# Nanobody substitutions against a HicA family toxin

The target is a bacterial HicA family toxin from a type II toxin-antitoxin system.

Target sequence: MGDEYLLARMMRSKAGWGQADLERLYLSFGFDKREGGKHSVYVHPADPRQLRATVARHTSLPTGYVQTAIRLIRLLKEIQSESDP

Starting nanobody, numbered sequentially along its chain: EVQLLESGGGEVQPGGSLRLSCAASGFTFSSRSMSWYRQAPGKQREWVSIIARGGTIEYAESVKGRFTISRDNAKNTLYLQMSSLRAEDTAVYYCARNRTLGRNKANFRIEYYWGQGTLVTVKP

Folding the sequences together gives this model.
């Protein structure tokens, strides 16, 4: 079960979040972490090609990283709702 | 039965543009996320873009700013507008629809229904 409270907080305000906050968010929604030098990479096993993000290792991030996380989690939820019989 | 038919491929000069189309049938088009993939000779099929049923759009980094995905739900058609084409964009382009398998969130996986592909060649 994803951290809907954290997601809602980020949706209301996209500033003031760091890599650790995005990691908590991604992991809560079932993403796996991969290490990659200067960046952390988060991929969802349901679709690692489309559901992936690279996040710089900083304690305060440009808002674009938060915007990307919100979009990817929306996409994940939309895909999960598209079950086939 | 799900059917996806791509068209609009062809030869183009570097810097040129093409518009690909994918005619869809056999399912409720407006209720499904749709994707474009491509496969260059000798390489693995790679993701290009997705447009979700709710309108969320994402692009592979290599095409961001140059390609535009769109859909016309009234015509059951998915589009890819490609511009500023480069030699590395040469590939067979495939329309894809998600097929989500598994009933619980921990173990679901995504497969695809694929079209036949349309060839895009960007001349050297």
């Amino acid at each position: 079960m994803g951290d809907e409270y954290l997601l809602a907080r980020m949706m209301r305000s996209k500033a003031g979040w760091g890599q650790a906050d995005l990691e908590r968010l991604y992991l809560s929604f079932g993403f796996d972490k991969r290490e990659g030098g200067k960046h952390s990479v988060y991929v969802h096993p349901a679709d690692p090609r489309q559901l992936r993000a690279t996040v710089a290792r900083h304690t305060s991030l440009p808002t674009g990283y938060v915007q990307t996380a919100i979009r990817l989690i929306r996409l994940l939820k939309e895909i999960q709702s598209e079950s086939d019989p | 039965e799900v059917q996806l038919l791509e068209s609009g491929g062809g030869e183009v000069q570097p810097g040129g543009s093409l518009r690909l189309s994918c005619a869809a049938s056999g399912f409720t088009f407006s209720s499904r996320s749709m994707s474009w993939y491509r496969q260059a000779p000798g390489k693995q099929r790679e993701w290009v873009s997705i447009i979700a049923r709710g309108g969320t759009i994402e692009y592979a980094e290599s095409v961001k700013g140059r390609f535009t995905i769109s859909r016309d739900n009234a015509k059951n058609t998915l589009y890819l507008q490609m511009s500023s084409l480069r030699a590395e964009d040469t590939a067979v382009y495939y329309c894809a629809r998600n097929r989500t398998l598994g009933r619980n969130k921990a173990n679901f996986r995504i497969e695809y229904y694929w079209g036949q592909g349309t060839l895009v060649t960007v001349k050297p």

All structures and binding effects here are computed predictions, not laboratory measurements.

## Step 1: R53L/F108L

Is R53L/F108L predicted to compromise binding relative to the starting design?

Result: Yes, and the pair is dropped. Binder R53 in CDR2 originally hydrogen-bonds to target S81 and rests against E82, while binder F108 in CDR3 lies against target H44, A46 and Q80. With both leucines, the complex cannot be placed reliably, and neither substitution can be blamed alone.

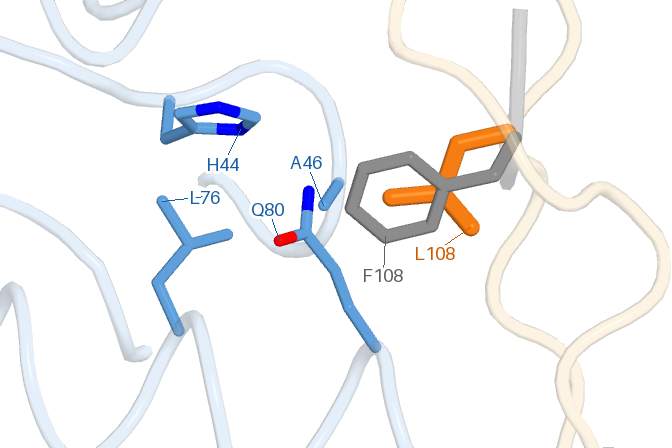
F108L, with the old side chain gray, the new one orange, and target H44, A46, L76 and Q80 blue. Each close-up shows one of several predicted models, with close polar atoms joined by dashes; the text counts only contacts that most of the models share.

## Step 2: T100R

Is predicted binding preserved, improved or reduced following T100R?

Result: Roughly preserved, so the starting design stays. In CDR3, threonine hydrogen-bonds to the backbone of target I79 and E82, and its own backbone bonds to target D84. Arginine only brushes target Q80, E82 and D84, and binder F108 loses contact with target H44. The threonine's bonds therefore seem dispensable.

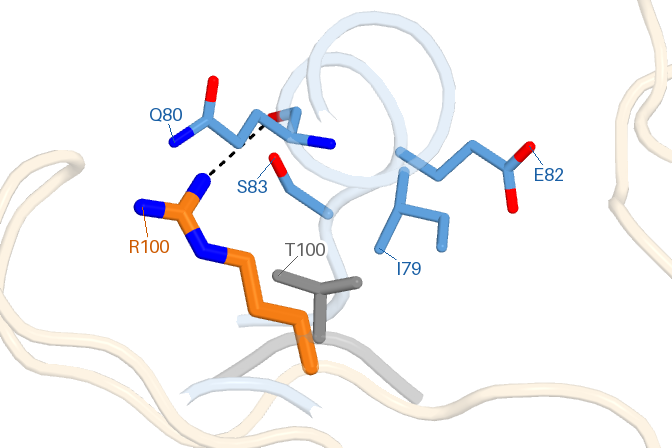
T100R beside target I79, Q80, E82 and S83.

## Step 3: T100E

What is the net effect of T100E on modelled binding?

Result: A net loss, and threonine stays. Its bonds to target I79, E82 and D84 give way to an uncertain binding arrangement. Since arginine is tolerated here, repulsion between glutamate and the target's acidic E82 and D84 is a plausible cause.

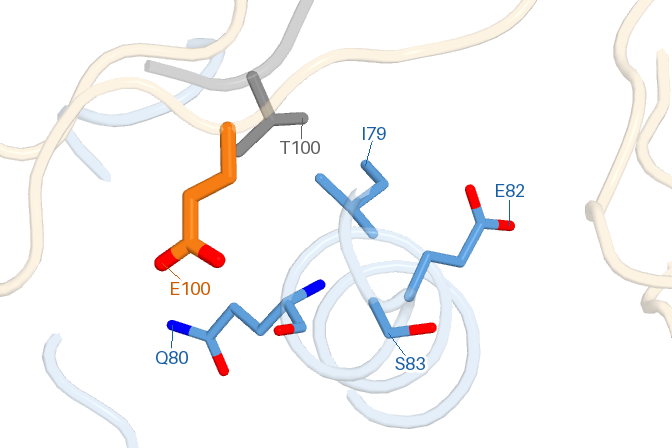
T100E beside target I79, Q80, E82 and S83.

## Step 4: I50Y

Does I50Y sacrifice predicted binding strength?

Result: Yes, so it is set aside. The CDR2 isoleucine sits against target Q50 and L75, whereas the tyrosine variant has no dependable placement. A large ring with a polar tip may fit poorly in this space.

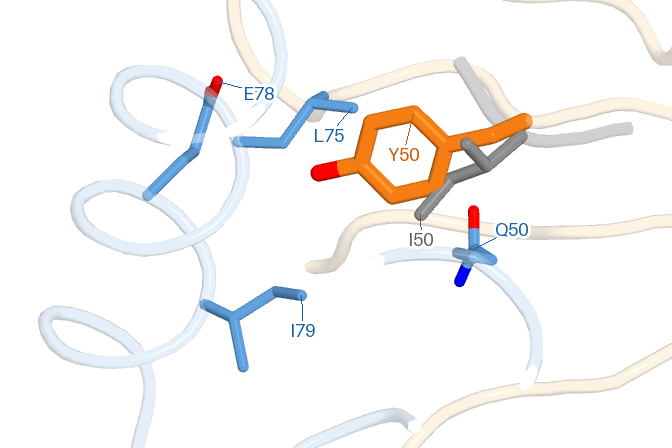
I50Y with target Q50, L75, E78 and I79.

## Step 5: S31N/I50L

How would S31N/I50L change the binder's modelled engagement with the target?

Result: It weakens it, and neither substitution is kept. Beforehand, binder S31 in CDR1 grazes target E82 and binder I50 meets target Q50 and L75; afterward, the geometry is too uncertain to read. Isoleucine's particular shape may matter, as I50Y also suggests, but S31N could contribute.

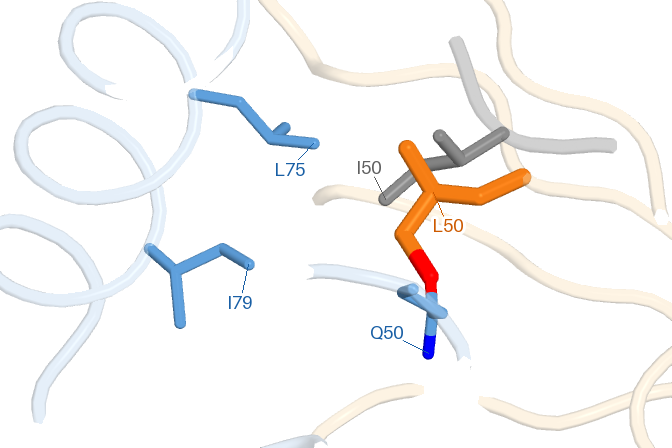
I50L with target Q50, L75 and I79.

## Step 6: G54K

Is G54K predicted to harm binding?

Result: No, it is likely neutral, and glycine stays. This CDR2 position keeps its backbone hydrogen bond to target E78, and lysine adds side-chain contact with that residue. Despite the opposite charges, no salt bridge appears.

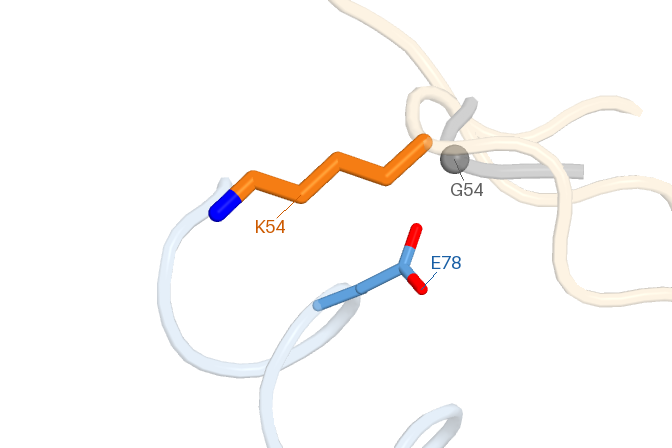
G54K next to target E78.

## Step 7: R32K/T100V

Does R32K/T100V compromise predicted binding relative to the best design so far?

Result: No, it is an improvement, and both substitutions carry forward. In CDR1, lysine retains arginine's salt bridge with target D84 and hydrogen bond to the S83 backbone. Valine gives up threonine's bonds to the target's I79 and E82 backbone, leans against E82 instead, and keeps the backbone bond to D84.

Backbone bonds from binder R45 to target R49 and binder G54 to target E78 also disappear. Nonpolar contact may suit position 100, but neither substitution can be credited separately.

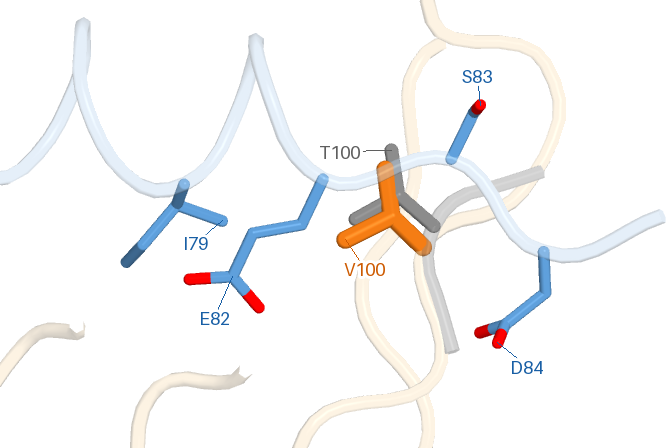
T100V among target I79, E82, S83 and D84.

## Step 8: I57T

Is computed binding preserved, improved or reduced following I57T?

Result: Essentially preserved, and the substitution is not adopted. Either residue at this CDR2 position only skims target R71, which suggests a peripheral role.

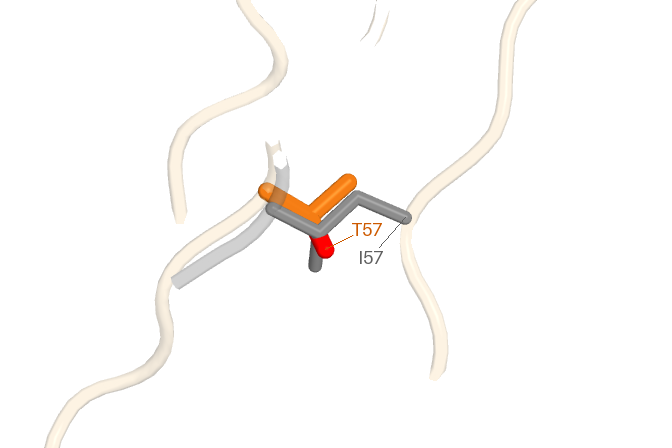
I57T, with no target residue near enough to be drawn.

## Step 9: F108V

What is the predicted net effect when the best design so far receives F108V?

Result: A net loss in binding, so phenylalanine stays. Its ring lies against target A46 and Q80, while the valine variant cannot be positioned with confidence. Together with the pair containing F108L, this suggests that smaller aliphatic side chains cannot cover this patch.

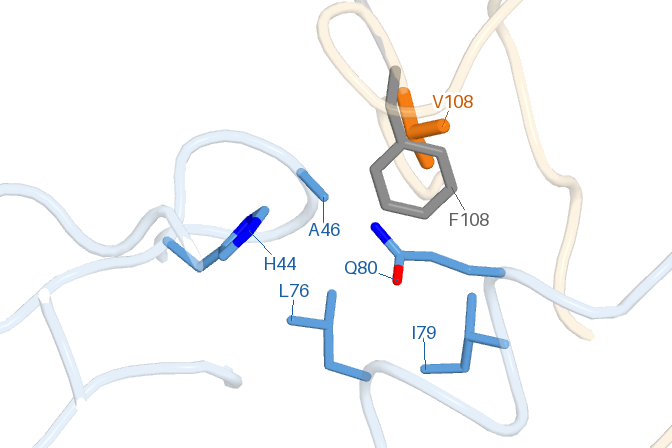
F108V with target H44, A46, L76, I79 and Q80.

## Step 10: A52G

Does A52G sacrifice computed binding strength?

Result: No, predicted strength improves, and A52G is kept. Alanine in CDR2 presses against target E78, whereas glycine only grazes L75 and E78. Its neighbours, however, gain: binder R53 trades close packing with target S81 for a bond to that residue's backbone and contact with E78, and binder G54 recovers its backbone bond to E78. Removing the methyl group may let the loop settle better against the target helix.

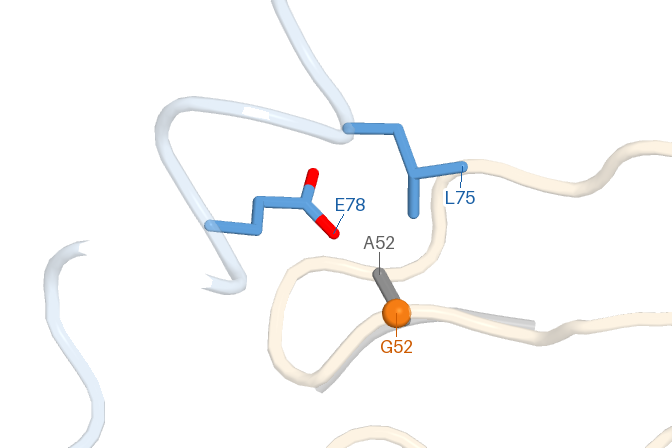
A52G beside target L75 and E78.

## Step 11: R53Y

How would R53Y change predicted engagement with the target?

Result: It weakens it, and arginine stays. Tyrosine preserves the contacts with target E78 and E82 and a hydrogen bond to S81, but loses the bond to the S81 backbone. Binder V100 also loses its fit against target E82. Arginine's flexibility and positive charge probably suit this acidic stretch better.

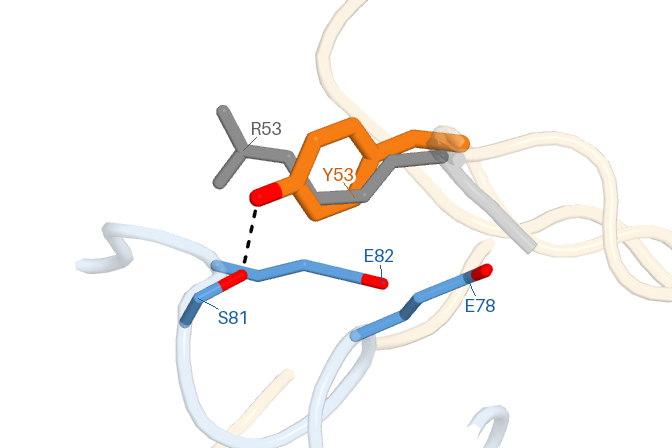
R53Y with target E78, S81 and E82.

## Step 12: K105W

Is K105W expected to harm binding?

Result: Yes, it is likely harmful and is dropped. The CDR3 lysine hardly reaches target M1 and Q80. Tryptophan spreads across target M1, F29, L76, K77 and Q80, and binder V100 gains contact with target I79. These added contacts do not explain the loss.

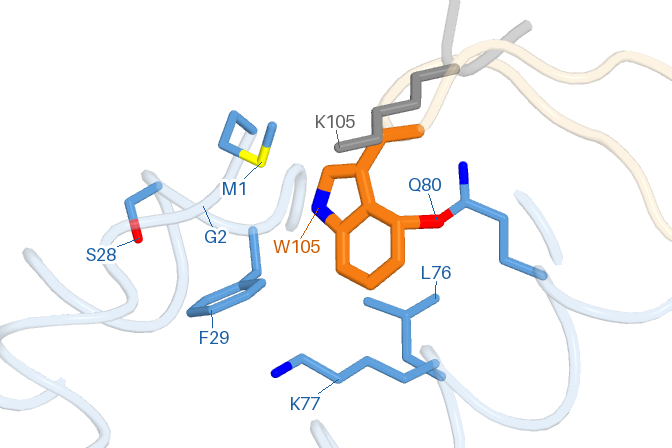
K105W with target M1, F29, L76, K77 and Q80 among the residues drawn.

## Step 13: S31E/K105R

Does S31E/K105R compromise modelled binding relative to the best design so far?

Result: No, it roughly matches it, and the pair is not carried forward. Glutamate, like serine, only brushes target E82, and arginine loses lysine's faint contacts with target M1 and Q80 without forming lasting new ones. Both positions appear marginal, although opposing effects could cancel.

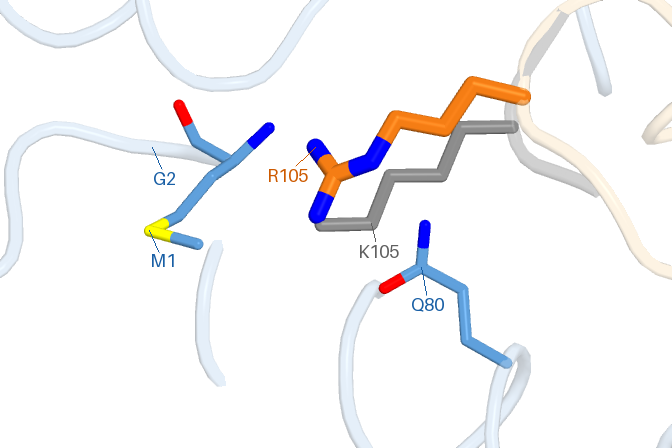
K105R near target M1, G2 and Q80.

## Step 14: I110V

Is predicted binding preserved, improved or reduced following I110V?

Result: Improved, and I110V joins the best design so far. The shorter CDR3 residue keeps the backbone-to-backbone bond with target A46 and the contact with D47, but no longer nestles against A46 or I79. Meanwhile, binder Y37 in the framework and Y112 in CDR3 both gain close contact with target Q50. Trimming the side chain may let these tyrosines seat more snugly.

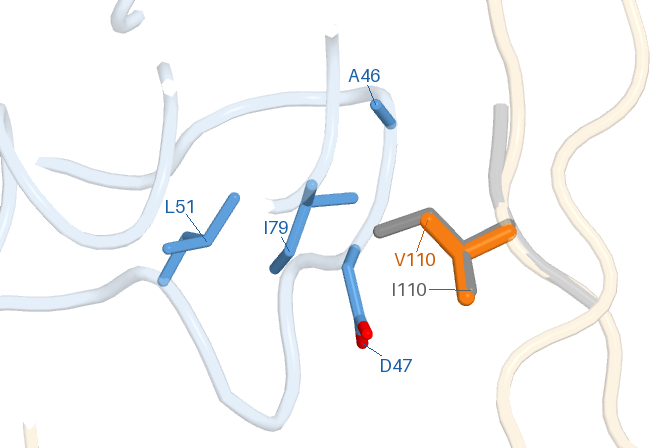
I110V with target A46, D47, L51 and I79.

## Step 15: Y112F

What is the net effect of Y112F on computed binding?

Result: A large net loss, so tyrosine stays. It hydrogen-bonds to target D47 and Q50 and rests against Q50, whereas phenylalanine holds no lasting target contact. Binder Y37 also loses target R49 and Q50, and binder V100 loses its backbone bond to target D84. Only a hydroxyl is removed, which suggests that this group helps hold the wider interface in place.

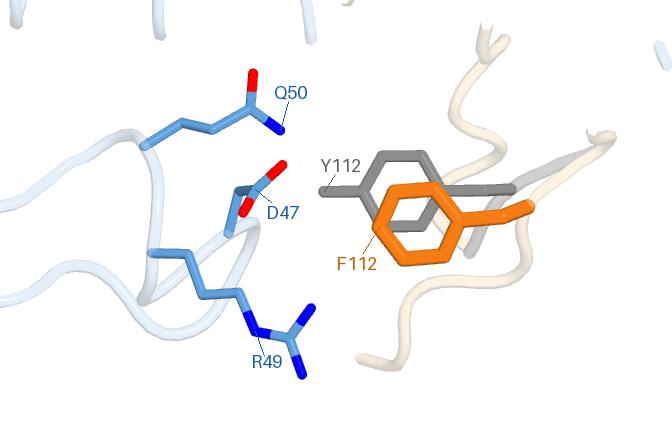
Y112F beside target D47, R49 and Q50.

## Step 16: S33K

Does S33K sacrifice predicted binding strength?

Result: Yes, by a wide margin, and serine stays. This CDR1 residue hydrogen-bonds to target E82 through both backbone and side chain; with lysine, no trustworthy complex emerges. Despite its complementary charge, lysine is probably too long for a site suited to a short hydrogen-bond donor.

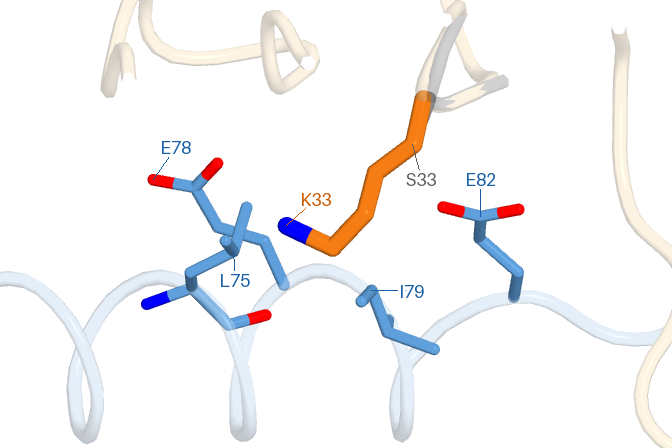
S33K laid onto the earlier design's pose, with target L75, E78, I79 and E82.

## The R32K/A52G/T100V/I110V design

The best design overall carries R32K/A52G/T100V/I110V. It is predicted to bind far better than the start, and its interface is modelled with confidence.

Final sequence: EVQLLESGGGEVQPGGSLRLSCAASGFTFSSKSMSWYRQAPGKQREWVSIIGRGGTIEYAESVKGRFTISRDNAKNTLYLQMSSLRAEDTAVYYCARNRVLGRNKANFRVEYYWGQGTLVTVKP

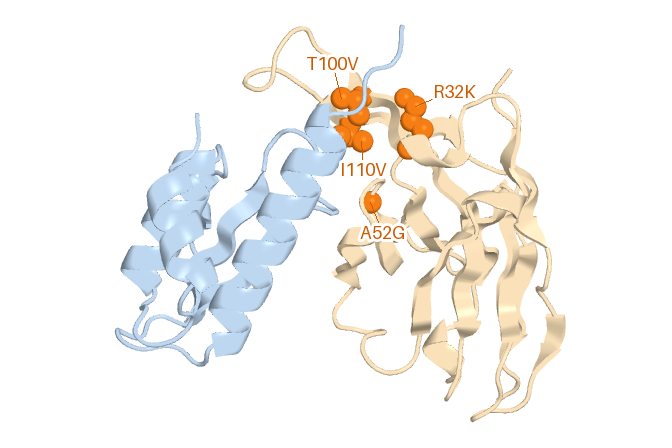
The whole final complex, with the target pale blue, the binder pale orange, and side chains that differ from the start as orange spheres.

## What does this target want from a binder?

Along the target's acidic stretch from E78 to D84, the predictions favor well-placed positive charges and small residues where the fit is close. Binder K32 and R97 form salt bridges with target D84, binder R53 spans target E78, S81 and E82, and binder S33 bonds to E82. Glycine is favored at binder position 52, as is valine at 100 when paired with K32.

Around target D47 and Q50, the predictions favor the hydroxyl of binder Y112, with binder S35, Y37 and W47 also engaging Q50 and a compact valine at 110. The binder's nonpolar contacts are best served by isoleucine at 50, against target Q50 and L75, and phenylalanine at 108, against target H44, A46, L76 and Q80.

In the binder, the predictions argue most strongly against removing the Y112 hydroxyl or putting a long lysine at 33. They also disfavor glutamate at 100, valine at 108, tyrosine at 50 or 53, and tryptophan at 105. Overall, they favor a close fit that preserves the key hydrogen bonds over added bulk.